User: Which surface of the target, a PspA/IM30 family protein from Chloroflexota, does this minibinder cover?

Target: MSSDILKLFEGLTFDQVQEFKRRIVPALEQVRAEIVLSNQTERNTGNMNTKHLKDHLEKVKQDNQKRIDGLTAQIEARKSKGLDYADLEKELAQVKTTAARSEELAARRLADAEKAAQEQADAENSERAGKAAVIDAKRKQSALRVWIAQGGDPKEFESAWAGIRAELLKSAVVQGTADREKRTTIVGTSL

Starting binder: SSKEKLLKILDKIIKKAKIDEQDIEDVIEENVDMGFSAEEILENLIYFLSFNYPGFPEAYKEFLS

The two are predicted to dock like this:
Amino acid sequence: MSSDILKLFEGLTFDQVQEFKRRIVPALEQVRAEIVLSNQTERNTGNMNTKHLKDHLEKVKQDNQKRIDGLTAQIEARKSKGLDYADLEKELAQVKTTAARSEELAARRLADAEKAAQEQADAENSERAGKAAVIDAKRKQSALRVWIAQGGDPKEFESAWAGIRAELLKSAVVQGTADREKRTTIVGTSL
Amino acid sequence: SSKEKLLKILDKIIKKAKIDEQDIEDVIEENVDMGFSAEEILENLIYFLSFNYPGFPEAYKEFLS
Repeated sequence: MSSDILKLFEGLTFDQVQEFKRRIVPALEQVRAEIVLSNQTERNTGNMNTKHLKDHLEKVKQDNQKRIDGLTAQIEARKSKGLDYADLEKELAQVKTTAARSEELAARRLADAEKAAQEQADAENSERAGKAAVIDAKRKQSALRVWIAQGGDPKEFESAWAGIRAELLKSAVVQGTADREKRTTIVGTSL
Repeated sequence: SSKEKLLKILDKIIKKAKIDEQDIEDVIEENVDMGFSAEEILENLIYFLSFNYPGFPEAYKEFLS
């Protein structure tokens, strides 16, 4: 890393590059941590909203089934005793109708929240992709200038760009292995 | 804000090389999304500025002197 940087900056020593890092890296780590935290907070907020609605739907289903089972058991007890159960059958039919409505409403609210969360995630991903595309376009423009300065044919640059881009990004990967294996932050496609 | 603190530290370099601060923020955001460490982000930022801002190497040397 540091020796490759010395090739970019004529007249700089290893110690000068290390001093630059000492001045900048702590501030950059704070910026990095804030971006990571902001991204995690957005995902957690969306997940908490849908989790509440999932829990509510499950509770509604459980409560409804409990009422239905209770009435069913009372009807069977009256049947076994030869007692009238017509009013209980009416109540059971009404409870089933009410249960279907309440479960449908809870399910629809959950589906709407899931759709809204997905639309927000898609918008955030599109924004991040747009910013990345701007930076990549600037890389491409600069690479074209270097290509021409080195005697390259401008007509052939487009076909060469993918390979040049890969080499530029390889320089960005000079480091230890731990942070890469963690895959801590990716473009907002992480779900 | 931490971005403002970083840009203040780099202020002399930014002004000397006439760097668009948005480019710095965009490169950092891209690199965080790609999972780079702060040291890797700094190296990538240095590469980007060297290729896109011809005055950056001299501004950097003045910053260290």

Advisor: It covers a largely hydrophobic face of the target's N-terminal helices and reaches a later helical stretch where nonpolar side chains mix with lysine and arginine. All structures and binding outcomes here are computed, not measured. The starting design is the running best until a round of substitutions improves on it.

User: What does D26E+I41T+L64K do?

Advisor: It is predicted to bind worse. In binder helix 4, lysine gives up L64's contacts with target L12, Q16 and F20, while T41 in helix 3 loses target R32. Reduced hydrophobic packing probably outweighs E26's added reach to target K131.

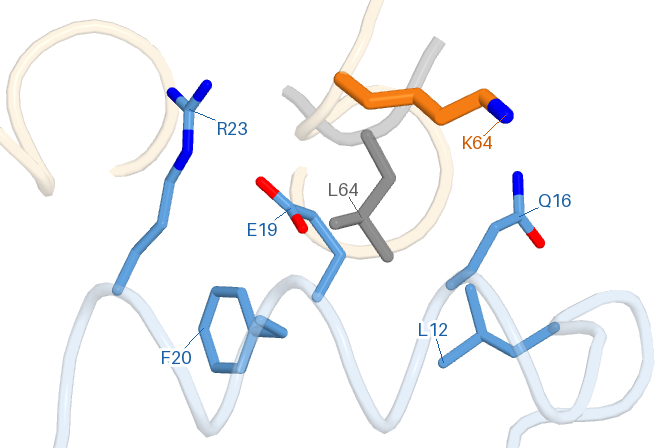
L64K beside target L12, Q16 and F20, with the old side chain gray, the new one orange and target residues blue. Each close-up shows one of several predicted models, with close polar atoms joined by dashes; the description keeps to bonds found in a majority of the models.

User: How about E29Y+V32Y?

Advisor: The predicted loss is large. In binder helix 2, E29 originally forms a salt bridge with target K131, and V32 rests against target R32 and I35. The variant cannot be placed reliably, so crowding by the rings is only a possibility.

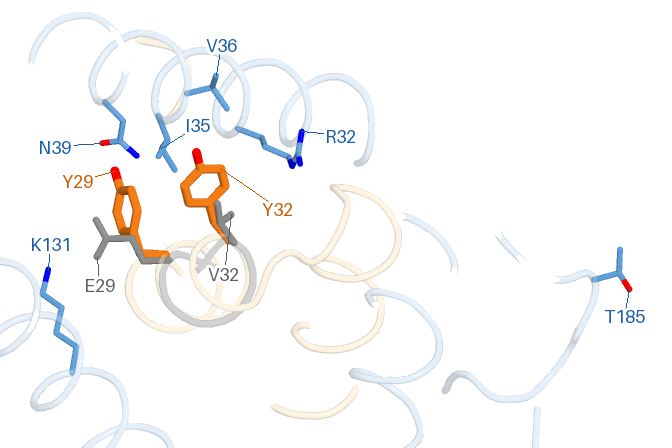
V32Y and E29Y with target R32, I35 and K131.

User: And L10Y+Y47T?

Advisor: It is predicted to bind more weakly. Y10 in binder helix 1 keeps leucine's partners, target F20 and I24. In helix 3, T47 loses target L8 and only grazes I5, suggesting that threonine is too short.

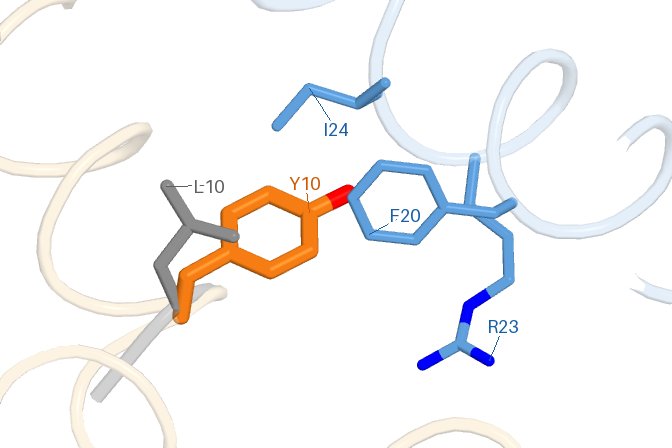
L10Y with target F20, R23 and I24.

User: What happens with F36K+E40Q?

Advisor: Predicted binding is about unchanged. Binder loop residue 36 hydrogen-bonds to target R32 through its backbone, which lysine preserves. Binder Q40 loses glutamate's contact with target Q175, apparently at little cost.

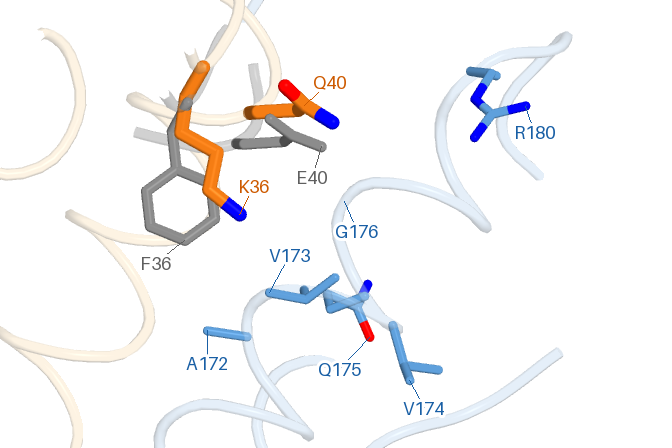
F36K and E40Q with target V173, V174 and Q175.

User: What about D26N+V32I?

Advisor: The predicted effect is negative. Binder I32 still meets target R32 and I35, but the binder shifts: positions 26 and 27 leave target I135, and E30 loses its salt bridge to target R139. Even conservative substitutions seem able to unsettle helix 2.

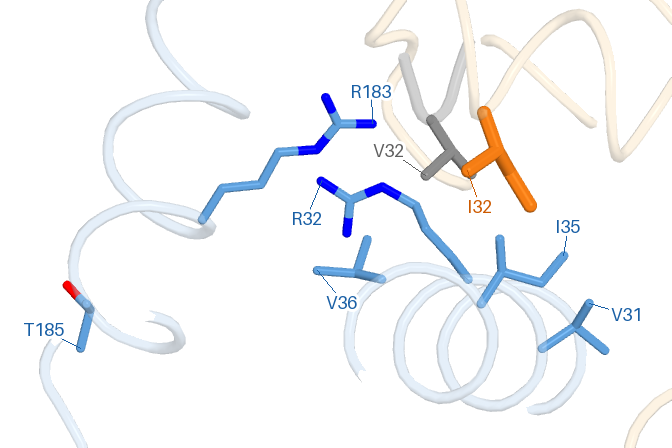
V32I with target R32, I35 and V36.

User: How does D33E+A38M fare?

Advisor: It is predicted to bind far worse. Binder D33 originally touches target V187, while A38 in helix 3 lies against target L28 and E29. Methionine may not fit alanine's space, though there is no dependable model of the complex to show this.

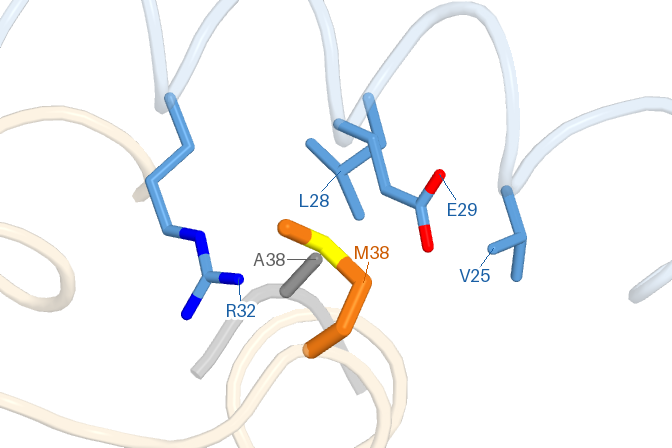
A38M with target V25, L28, E29 and R32.

User: And V32L+Y47H?

Advisor: This brings a large predicted loss, with the binder's placement uncertain. Leucine may fit target R32 and I35 less well than compact valine, and histidine offers target L8 less hydrophobic surface than tyrosine. Either could be responsible.

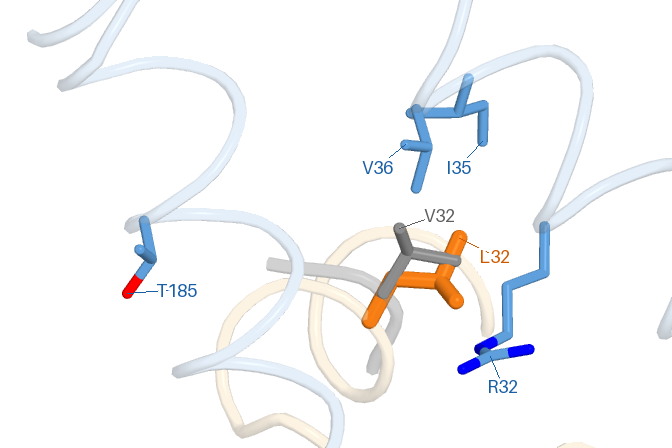
V32L with target R32, I35 and V36.

User: What comes of I13V+D23W+E39Q?

Advisor: It is predicted to bind more weakly. Binder W23 still touches target K138 but cannot form aspartate's salt bridge. The shorter V13 in helix 1 loses target F20, and binder Q39 only skims target V25, so the cost may be shared.

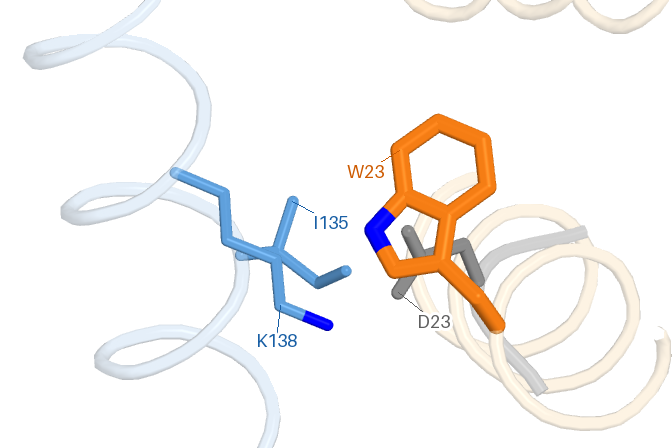
D23W with target I135 and K138.

User: What about F48W+F63Y?

Advisor: Predicted binding stays level. In binder helix 4, Y63 retains target F20 and R23 and adds a hydrogen bond to the latter. W48 in helix 3 trades target I135 and R139 for K138, while helix 2 loses contacts. These effects may cancel.

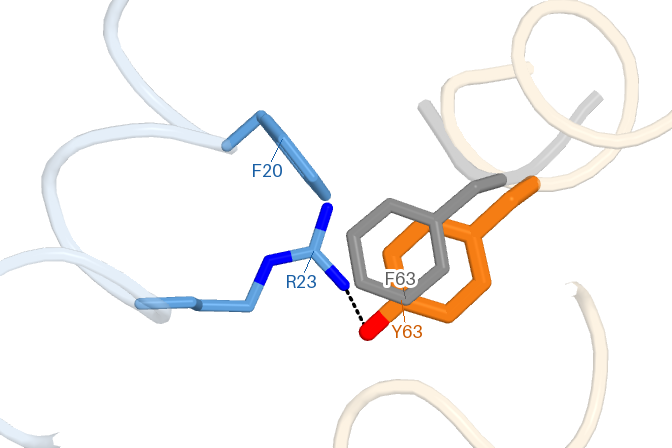
F63Y with target F20 and R23.

User: And V27F+V32H+D33L?

Advisor: The predicted effect is negative. These helix 2 positions originally meet target I135, R32, I35 and V187. Replacing both valines with rings may disrupt the fit, but the new arrangement is too uncertain to tell.

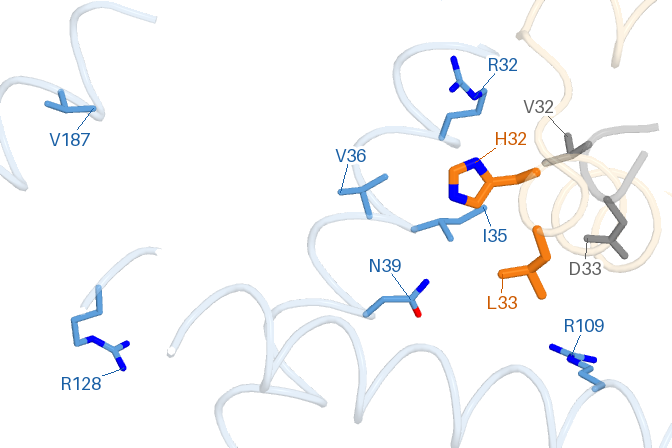
V32H and D33L with target R32, I35 and V187.

User: How does S2W+V32W do?

Advisor: It is predicted to bind far more weakly, and no reliable arrangement emerges. Tryptophan replaces binder S2, a small helix 1 residue hydrogen-bonded to target E34. Every larger residue tried at binder position 32 accompanies a predicted loss, suggesting limited room, although none is tested alone.

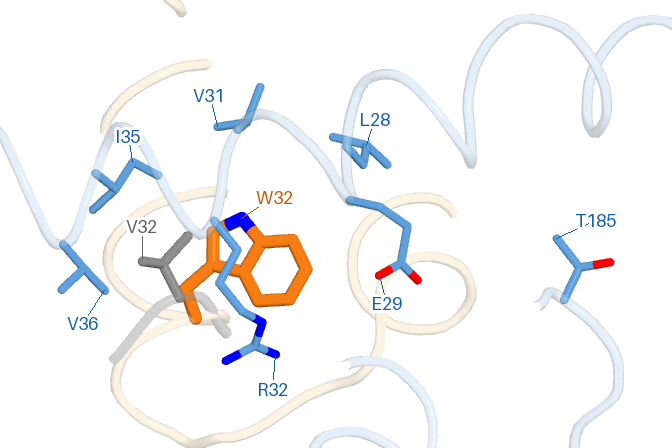
V32W with target V31, R32 and I35.

User: What does S50I+Y60M do?

Advisor: It is predicted to bind better and becomes the running best. In binder helix 3, serine only brushes target F9, whereas I50 settles against L8 and F9. M60 in helix 4 gives up target F9, keeps L12 and F20, and adds Q16 and V17. Together, the nonpolar side chains appear to cover this hydrophobic patch more fully.

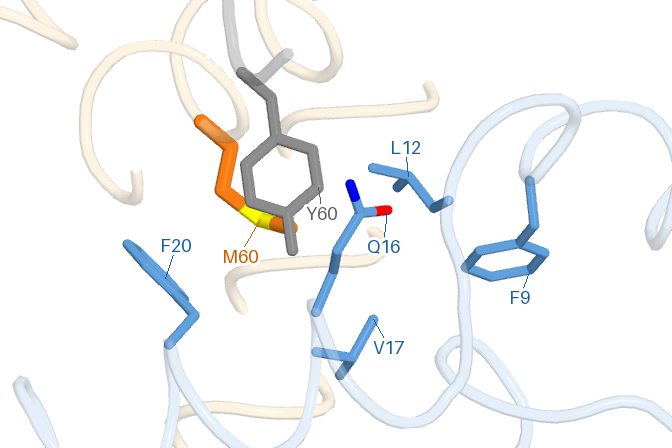
Y60M with target F9, L12, Q16, V17 and F20.

User: What about adding Q22K+Y47F?

Advisor: This is a predicted gain, and both carry forward. Binder Y47, by now touching target F9 and L168, loses its hydroxyl. The binder shifts, and F47 also reaches target R139, V173 and V174, plausibly suiting these mostly nonpolar surroundings. Binder E30 gains a salt bridge to target K138. Position 22 in helix 2 makes no lasting contact either way, but may contribute indirectly.

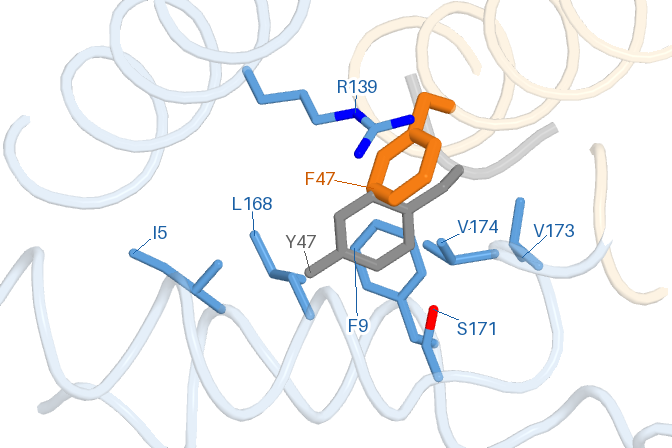
Y47F with target F9, R139, L168, V173 and V174.

User: And S1M+E21K+D23E?

Advisor: It is predicted to bind more tightly, making it the running best. At the binder's N-terminus, M1 just grazes target E34, while positions 21 and 23 in helix 2 have no stable target partner before or after. The contacts do not explain this gain.

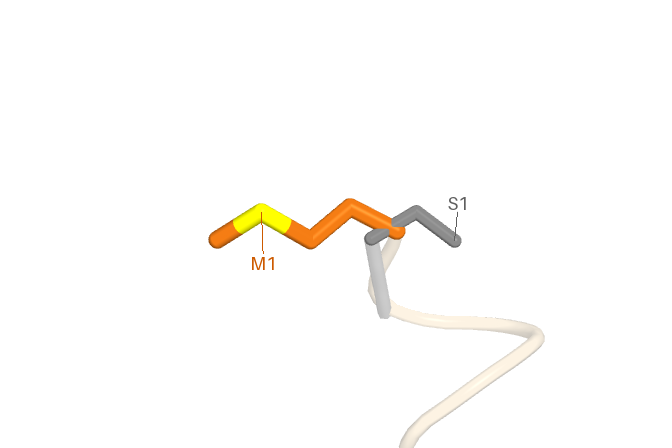
S1M, with no target residue close enough to be drawn.

User: How about F63L+L64A?

Advisor: It is predicted to bind worse. In binder helix 4, L63 keeps target F20 and the backbone hydrogen bond to R23, but no longer packs against that arginine. Binder A64 loses target F20 and R23. The smaller side chains probably leave this patch less covered.

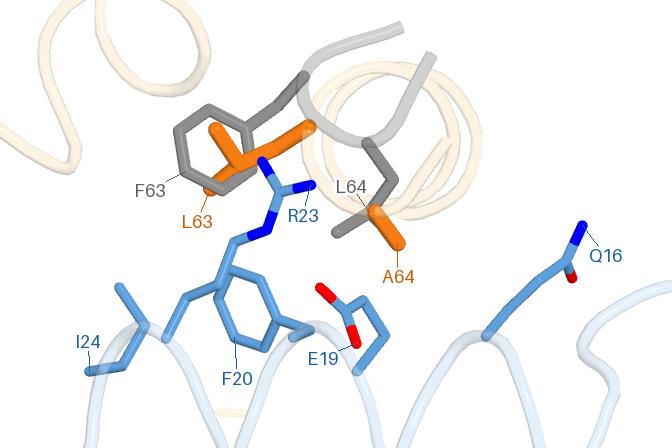
L64A and F63L with target Q16, E19, F20 and R23.

User: What happens with S37A+K61L+L64Y?

Advisor: The predicted effect is strongly negative. Binder L61 loses lysine's hydrogen bond to the backbone of target G11, and binder Y64 loses target F20 and R23 as the complex shifts. Binder loop position 37 still only brushes target R32, so the helix 4 substitutions seem the likelier cause.

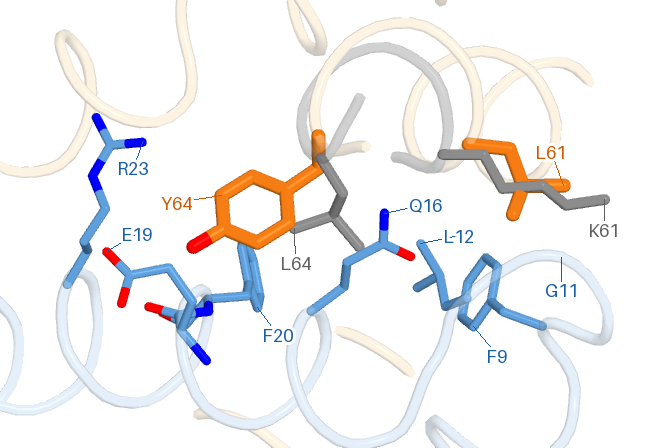
L64Y and K61L with target G11, L12, F20 and R23, the old binder superimposed on the new pose.

User: And K5L+E29N+E30K?

Advisor: It is predicted to bind much more weakly. Reversing binder E30's charge removes its salt bridge to target K138 and may introduce repulsion. Binder L5 loses a faint contact with target Q30, while binder N29 still grazes target I35. The binder also shifts, separating its L42 from target F20 and T177.

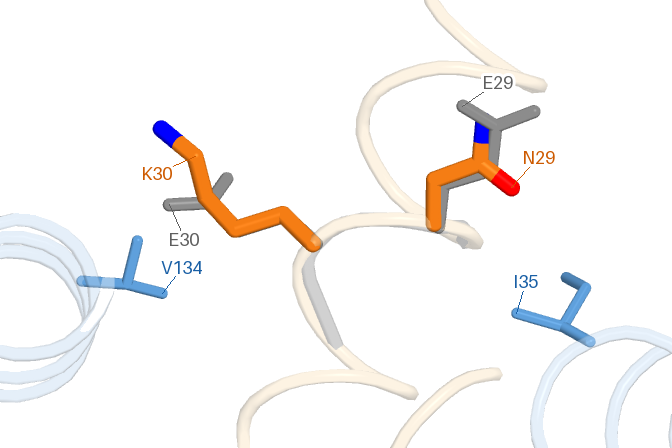
E30K and E29N with target I35 and V134, the old binder superimposed on the new pose.

User: What does F47I+I50G+K61E do?

Advisor: A large predicted loss results. The binder shifts, and I47 meets target I5 and A172 in place of phenylalanine's partners. Binder G50 loses target L8 and scarcely reaches F9, while binder E61 loses the hydrogen bond to target G11. Glycine may also destabilize helix 3.

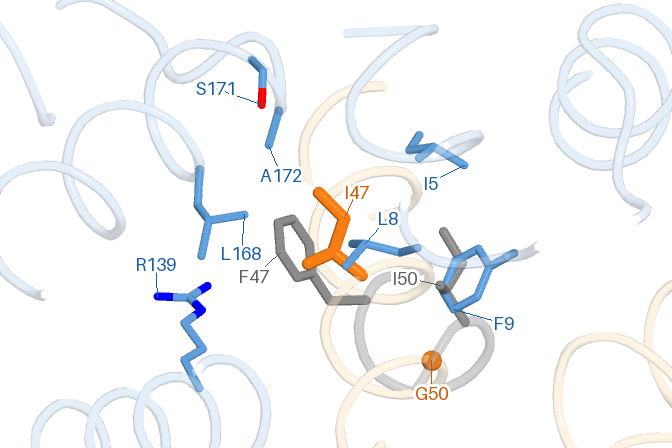
F47I and I50G with target I5, L8, F9, L168 and A172.

User: Which design is best overall?

Advisor: The one carrying S1M+E21K+Q22K+D23E+Y47F+S50I+Y60M. It is predicted to bind far better than the start, with a confidently modelled interface.

Final binder: MSKEKLLKILDKIIKKAKIDKKEIEDVIEENVDMGFSAEEILENLIFFLIFNYPGFPEAMKEFLS

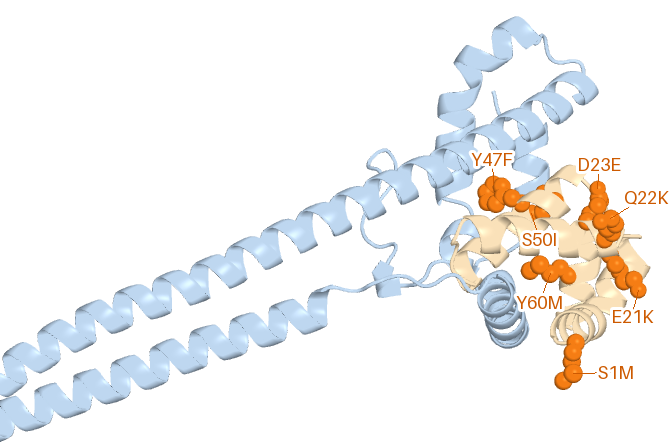
The final complex, with the target pale blue, the binder pale orange and side chains that differ from the start as orange spheres.

User: What does this target want from a binder?

Advisor: The predictions favor broad, well-fitted hydrophobic coverage, although grouped substitutions leave individual contributions uncertain. Aromatic F47 and branched I50 on the binder cover target L8, F9, L168, V173 and V174. Binder L10, I13, L42, M60, F63 and L64 surround target F20 with nonpolar side chains.

Around that core, they favor an acid at binder position 30 facing target K138, lysine at binder 61 for the backbone of target G11, and compact binder residues S2, V32 and A38 along the target helix spanning L28 to I35. They argue against enlarging those compact residues, reversing the charge at binder 30 or 61, trimming the hydrophobic side chains at 47, 50 or 63, and replacing L64 with something charged, tiny or aromatic.